A nanobody series against a Bacillaceae PTS sugar transporter subunit IIA

The nanobody covered a surface of PTS sugar transporter subunit IIA formed mainly by strands and their adjoining loops, where hydrophobic side chains lay among polar and acidic ones.

Target sequence: MMKRKKAQVCIHSPISGEIIPLDSVPDPVFSRKVFGEGLAIIPVNGDIYAPITGTVLQISEAKHSIAIMTEEGLEVLLQLGLETEELNGEGFHILVKPGEKIHARDHIGIFNLSILEERGKEIISVLVFPNLEDKDGEIMVKGFGEVRAGLEIASINYDNK

Starting nanobody: QVQLVESGGGLVQAGGSLRLSCAASGFTSDPYAMYWYRQAPGKEREWVAAIYVVIDVTRYADSVKGRFTISRDNAKNTVYLQMNSLKPEDTAVYYCNVRVLESRAGLQFYWGQGTQVTVSA

Modelled complex:
């Protein structure tokens, strides 16, 4: 028997909008992949859906970031907009809490794009996988461009040891 | 400011045990995960163990399963790595890593300075 098995998981777009490469995000922390591989979304509306089935690890105090872990131990981070901490939660309504189990495509929150833009905040949002390298994993993006939330946009292959 | 201080490293004979500690302070938000990594001379840093605070789950690299145990003391914000049945291939600098979902930048990684573990044959 081989010592390792590959696991594959499908990633669904958490937000309706345009899928773009992480390299294109105007924030060097993300564009240089400091927190790992991923992709970005330019939203057309603010409805947020679970990108994957898992358990909520944490929601930031400012409600702009959500961390999730799959049963297999894959970590997923969704960050809503850039530098949105200064809003102190204004415009963010997260419907889930730490410890809660969620399923892919569940409605998990809303953020108000008009408030972000009015306050001069970048609305580009990012989806990153901070422990993928630890799992010898890779992202297979199915394509860039416009999608509706819930569409399968990528798959992740990794060692499920 | 966030500070991570590892301790408990040292020299031990194969088959022996050590307990590493990582004292964490200065966080404005509670960590969601705490990790141990290790790096042997001339090799890439590798993941060893993780504890996920809210969901109370531990995970281990295959090379240490059954020998190492990660735990934490919430009251002291300290994470431990109990290392039993040590082998010479466990020789490395062991690093504490803490992950926090902070408001400003979202995910932040904090690293300790490391503690040396040397396992003699």
């Amino acid at each position: 028997m081989m010592k390792r098995k590959k696991a594959q998981v499908c990633i669904h777009s958490p937000i309706s909008g345009e899928i773009i490469p992480l390299d294109s995000v105007p924030d060097p922390v993300f564009s240089r992949k400091v927190f790992g591989e991923g992709l970005a979304i330019i939203p057309v509306n603010g409805d947020i859906y679970a990108p994957i089935t898992g358990t909520v690890l944490q929601i930031s105090e400012a409600k702009h970031s959500i961390a999730i872990m799959t049963e297999e131990g894959l970590e997923v981070l969704l960050q809503l907009g850039l530098e949105t901490e200064e809003l102190n939660g204004e415009g963010f309504h997260i419907l889930v809490k730490p410890g809660e189990k969620i399923h892919a495509r569940d409605h998990i929150g809303i953020f108000n794009l008009s408030i972000l833009e009015e306050r001069g905040k970048e609305i580009i949002s990012v989806l990153v996988f901070p422990n993928l390298e630890d799992k010898d994993g890779e992202i297979m993006v199915k394509g860039f461009g416009e999608v509706r939330a819930g569409l399968e946009i990528a798959s992740i292959n990794y060692d499920n040891k | 400011q966030v500070q991570l201080v590892e301790s408990g490293g040292g020299l031990v004979q194969a088959g022996g045990s050590l307990r590493l500690s990582c004292a964490a302070s200065g966080f404005t938000s509670d960590p969601y995960a705490m990790y141990w990594y290790r790096q042997a001379p001339g090799k890439e840093r590798e993941w060893v163990a993780a504890i996920y605070v809210v969901i109370d789950v531990t995970r281990y690299a295959d090379s240490v399963k059954g020998r190492f145990t990660i735990s934490r003391d919430n009251a002291k914000n300290t994470v431990y790595l109990q290392m039993n049945s040590l082998k010479p291939e466990d020789t490395a600098v062991y690093y504490c890593n803490v992950r926090v979902l902070e408001s400003r930048a979202g995910l932040q990684f904090y690293w300790g300075q490391g503690t040396q573990v040397t396992v003699s044959a």

All structures and changes in binding were computed, and none was measured experimentally. Numbering is sequential along each chain, not by an antibody scheme. Every mutation was in the nanobody, and each variant was built on and compared with the best design so far.

The first variant, with tyrosine in place of Arg99, phenylalanine in place of Leu101 and tyrosine in place of Phe109, ranked worse. These CDR3 mutations removed the salt bridge from Arg99 to target Glu75 and the leucine's packing around target Gln58, Ser65 and Leu77. The nanobody adopted a different pose.

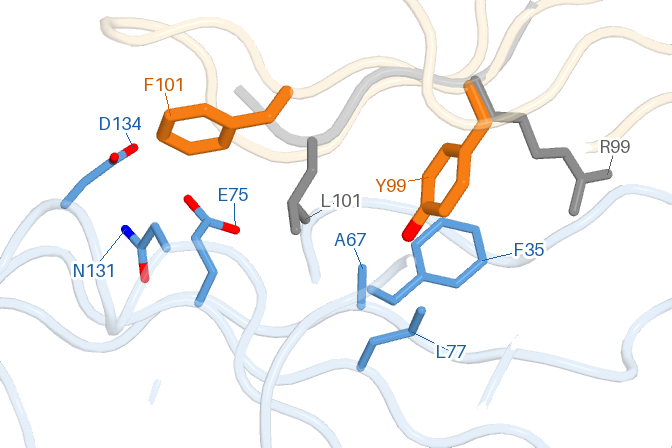
Phenylalanine in place of Leu101 and tyrosine in place of Arg99 near target Glu75 and Leu77, with the old binder laid onto the new pose (old side chains gray, new ones orange, target residues blue). Only one of the repeated predictions is pictured each time, with dashes for its possible hydrogen bonds; the text goes by what most predictions agree on, which may be fewer bonds.

Aspartate in place of Ala105 was predicted to stabilize the complex and was carried forward. The CDR3 alanine had made no steady contact, and the aspartate lay near the like charges of target Asp27 and Glu83. Elsewhere, some packing was gained and backbone hydrogen bonds to target Gln58 were lost. These contacts did not explain the improvement.

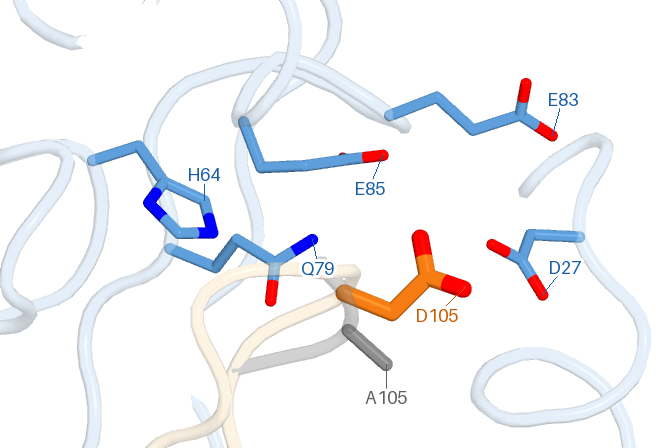
Aspartate in place of Ala105, with target Asp27, Glu83 and Glu85.

Glycine in place of Arg99 with glutamate in place of Leu101 ranked far worse and gave no reliable pose. Arg99 had paired with target Glu75 and Asp134. Removing that charge while putting a carboxylate against target Leu77 was probably costly, although the effects were not separated.

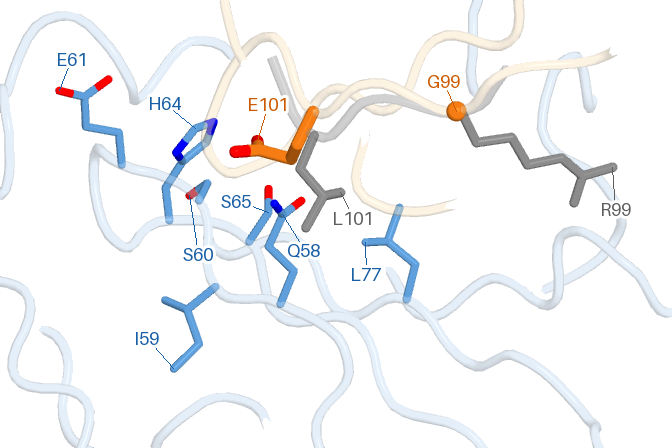
Glutamate in place of Leu101 and glycine in place of Arg99, laid onto the earlier pose near target Gln58, Ser65 and Leu77.

Aspartate in place of Glu102 left the ranking essentially unchanged and was not kept. The CDR3 glutamate had only grazed target Ser60, and the shorter acid grazed target His64.

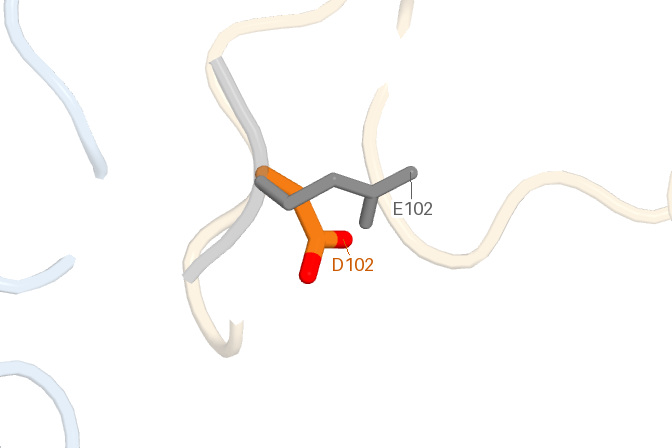
Aspartate in place of Glu102, with no target residue close enough to draw.

A variant with histidine in place of Tyr52, glutamine in place of Val54 and histidine in place of Arg99 was predicted to impair binding severely. No pose was assigned with confidence. In CDR2, Tyr52 had covered target Leu57 and Met69, and Val54 had met target Pro98. The mutations made this patch more polar and altered two partners of target Glu75.

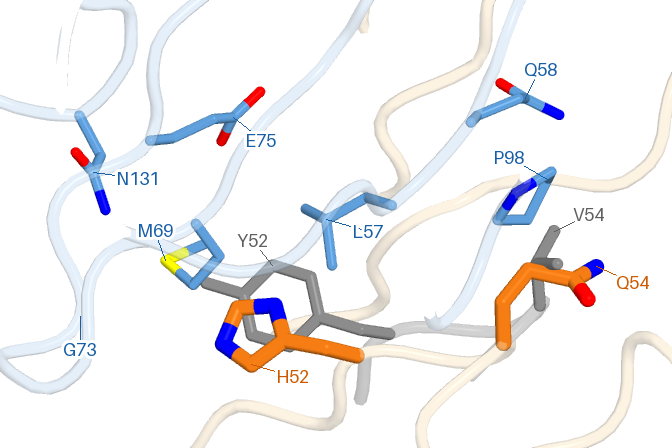
Histidine in place of Tyr52 and glutamine in place of Val54, with target Leu57, Met69, Glu75 and Pro98.

Glutamate in place of Arg99, glycine in place of Arg104 and tryptophan in place of Phe109 together ranked worse. The pose changed, leaving Glu99 against target Phe35, the former partner of Phe109, and the tryptophan on target Gln58. Arg104 had been peripheral, whereas the charge reversal at 99 removed salt bridges and plausibly disfavored the original arrangement.

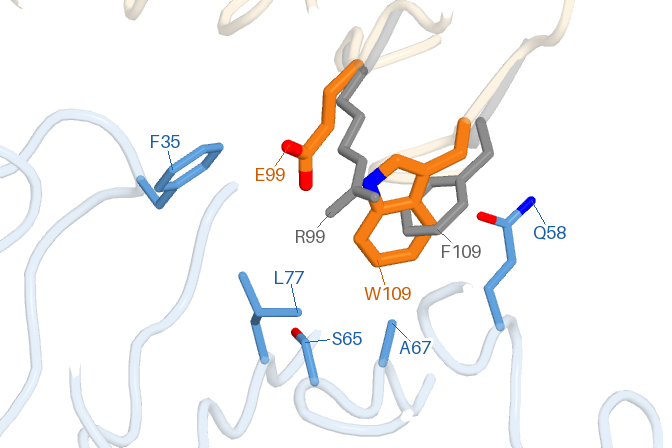
Tryptophan in place of Phe109 and glutamate in place of Arg99 near target Phe35 and Gln58, with the old binder laid onto the new pose.

With alanine in place of Ser103, the design ranked about the same, and the serine was retained. This CDR3 residue had only brushed target His64 and Glu85, so there was little contact to lose.

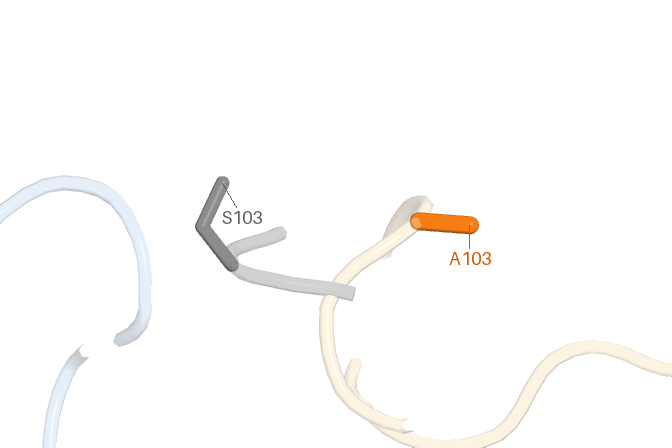
Alanine in place of Ser103, with the old binder laid onto the new pose and no target residue near enough to draw.

Phenylalanine in place of Tyr32, combined with alanine in place of Leu101, was predicted to destabilize the complex. The CDR1 ring still lay on target Leu57 and Gln58 but could no longer hydrogen-bond to target Glu75. The alanine gave up nearly all of the leucine's packing. Either loss could have contributed.

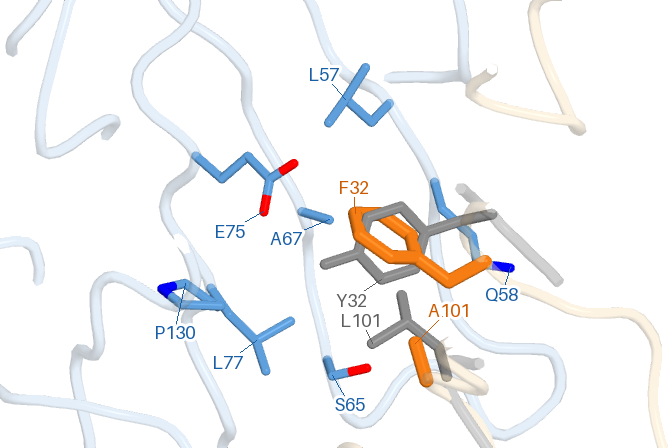
Phenylalanine in place of Tyr32 and alanine in place of Leu101, with target Leu57, Gln58, Glu75 and Leu77.

The next variant carried phenylalanine in place of Tyr35, leucine in place of Ile55 and glutamine in place of Asp105, and it ranked worse. The leucine extended CDR2 packing to target Thr55 and Met69, while the glutamine made only glancing contacts. Loss of the hydrogen bond from CDR1 Tyr35 to target Glu75 was a possible cause, as was removal of the previously favorable aspartate.

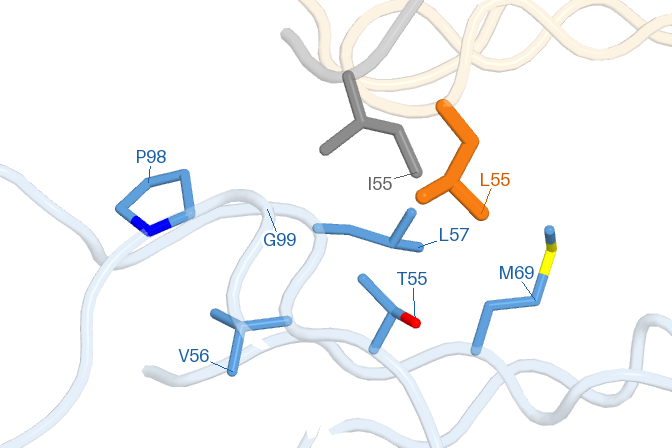
Leucine in place of Ile55, with target Thr55, Leu57 and Met69.

Glutamine in place of Tyr32 was predicted to destabilize the complex greatly, leaving no dependable pose. Glutamine can donate hydrogen bonds, but it probably could not reproduce a ring that both rested on target Leu57 and Gln58 and held a hydroxyl toward target Glu75.

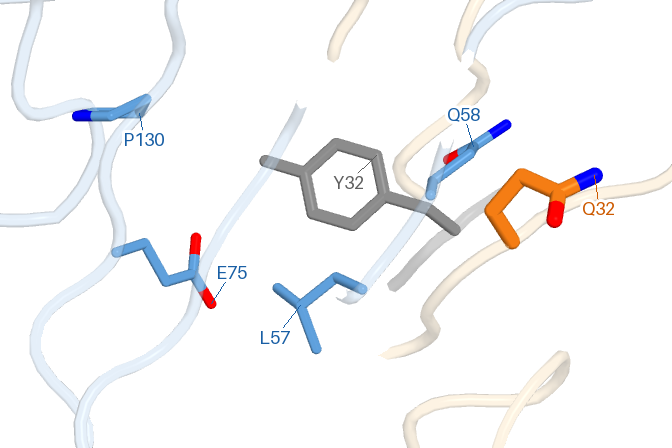
Glutamine in place of Tyr32, with target Leu57, Gln58 and Glu75.

Glycine in place of Arg59 ranked far worse, and the pose became uncertain. This CDR2 arginine had lain against target Met69 and Gly73 and hydrogen-bonded to the backbone of target Glu72 and Lys161. Its long polar side chain appeared valuable despite the nearby positive charge of target Lys135, though glycine may also have loosened the nanobody's backbone.

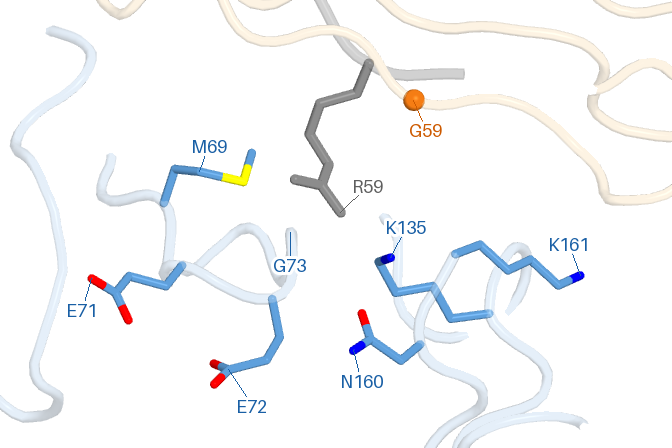
Glycine in place of Arg59, with target Met69, Glu72, Gly73 and Lys161.

Methionine in place of Tyr52, glutamine in place of Leu101 and histidine in place of Asp105 were jointly predicted to impair binding. The methionine kept the packing on target Leu57 and Met69 but lost the hydrogen bond to target Glu75. The glutamine gained one to target Ser65 but left target Leu77, and the histidine only skimmed target Phe35. The new bond apparently did not offset the losses.

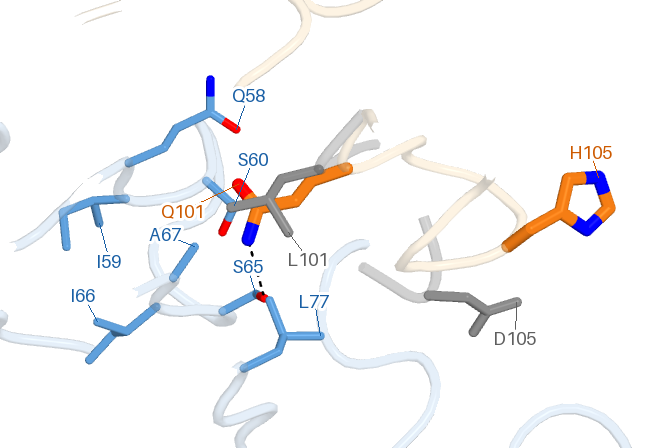
Glutamine in place of Leu101 and histidine in place of Asp105, with target Gln58, Ser65 and Leu77.

Proline in place of Ile55, aspartate in place of Glu102 and arginine in place of Gln108 ranked better, and all three were carried forward. Position 55 exchanged contact with target Leu57 for target Thr55 and Met69, while Asp102 and Arg108 in CDR3 made only marginal contacts. The backbones of nanobody Asp30 and Leu101 regained hydrogen bonds to target Gln58. Proline may have stiffened CDR2, but no variant isolated its effect.

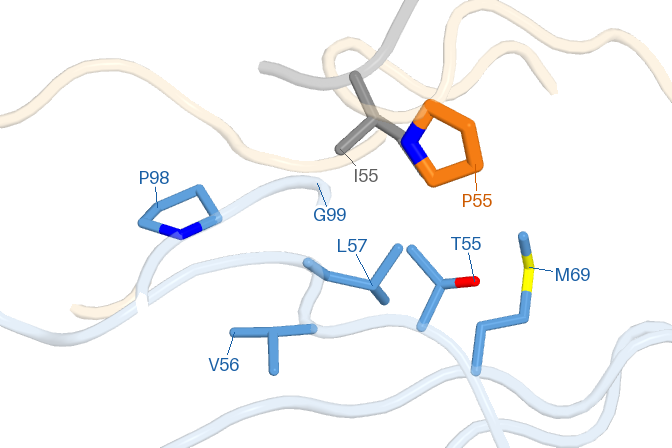
Proline in place of Ile55, with target Thr55, Leu57 and Met69.

A variant with arginine in place of Asp30, glycine in place of Tyr32 and threonine in place of Asp105 ranked far worse, with no trustworthy pose. Asp30 in CDR1 had bonded to target Gln58 through its backbone, and Asp105 had hardly met the target. Removal of the Tyr32 side chain was the likeliest cause, given the earlier glutamine result.

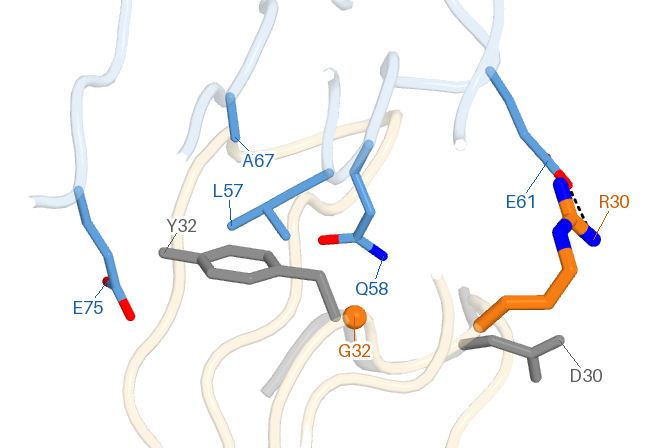
Glycine in place of Tyr32 and arginine in place of Asp30, with target Leu57, Gln58 and Glu75.

Arginine in place of Tyr52 was predicted to impair binding sharply, and no convincing pose emerged. Although arginine could in principle pair with target Glu75, its charged end was probably a poor substitute for a ring lying over hydrophobic target Leu57 and Met69.

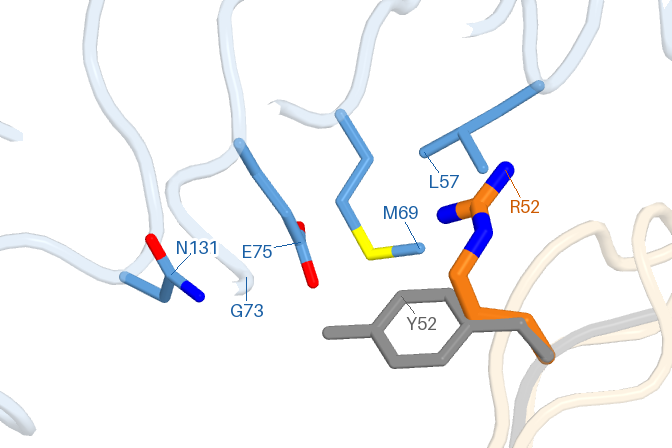
Arginine in place of Tyr52, laid onto the earlier pose near target Leu57, Met69 and Glu75.

Tyrosine in place of Val57, in CDR2, ranked worse. The ring packed against target Met69, which the valine had scarcely reached, so the added contact did not account for the decline.

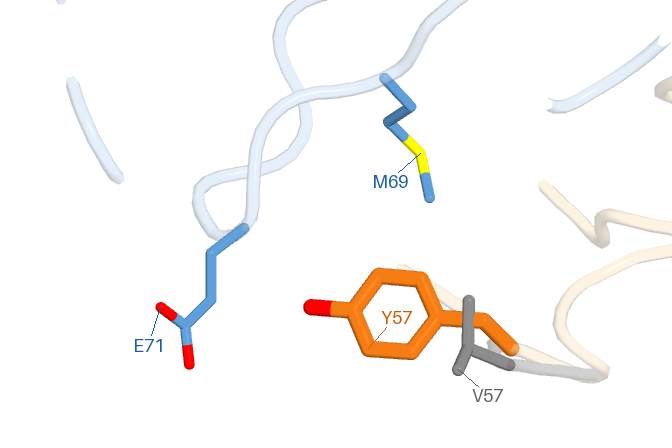
Tyrosine in place of Val57, with target Met69 and Glu71.

Threonine in place of Val100 with glycine in place of Arg104 was predicted to improve binding, and both were kept. Neither CDR3 position made substantial contact before or after. Nearby, however, nanobody Asp102 settled against target Ser60 and hydrogen-bonded to target Gln58 and the backbone of target Glu61, while a few other contacts lapsed. The pair may have acted by letting the loop rearrange.

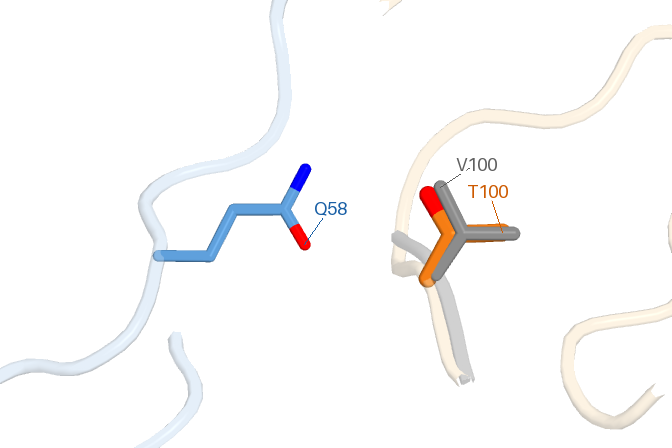
Threonine in place of Val100, with target Gln58.

Phenylalanine in place of Tyr52 with aspartate in place of Ser103 was predicted to destabilize the complex. The ring stayed on target Leu57 and Met69 but lost its hydrogen bond to target Glu75, and nanobody Arg59 lost its hold on target Glu72 and Gly73. Asp103 made no stable contact. The missing hydroxyl was the more direct explanation, though it was not tested alone.

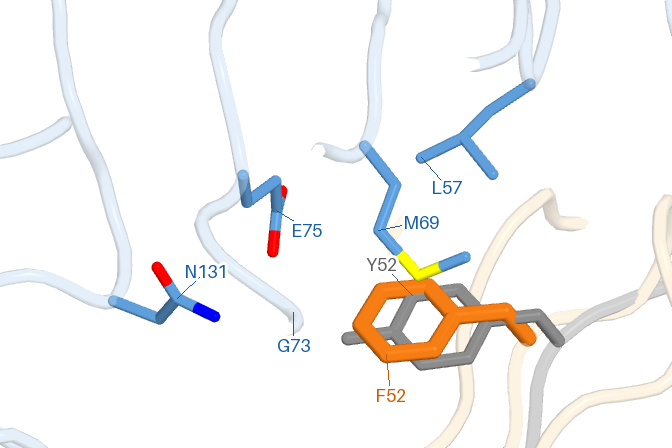
Phenylalanine in place of Tyr52, with target Leu57, Met69 and Glu75.

The best design overall carried Pro55, Thr100, Asp102, Gly104, Asp105 and Arg108. It ranked far better than the starting nanobody, and its interface was predicted with confidence.

Final nanobody: QVQLVESGGGLVQAGGSLRLSCAASGFTSDPYAMYWYRQAPGKEREWVAAIYVVPDVTRYADSVKGRFTISRDNAKNTVYLQMNSLKPEDTAVYYCNVRTLDSGDGLRFYWGQGTQVTVSA

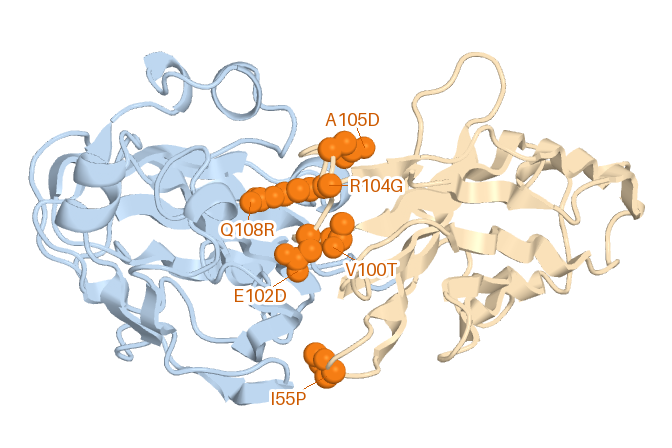
The final complex, with the target pale blue, the nanobody pale orange and side chains that differ from the start as orange spheres.

Overall, the predictions favored surrounding target Glu75 with hydroxyls from nanobody Tyr32, Tyr35 and Tyr52 and a positive charge from Arg99, with the rings at 32 and 52 also covering target Leu57. They favored leucine at 101 against target Gln58 and Leu77, phenylalanine at 109 on target Phe35 and Pro130, and arginine at 59 reaching the target Glu72 backbone. Single mutations supported positions 32, 52 and 59, while the others were changed only in combination. Framework Tyr37 and Trp47 met target Asp134 but were never varied.

The gains came from the margins of this core, at nanobody position 55 and in CDR3, where the final Asp102 hydrogen-bonded to target Gln58 and Arg108 to target Ser65 and Gln79. The predictions argued against replacing the core tyrosines or arginines, making position 101 smaller or polar, and adding a bulky ring at position 57.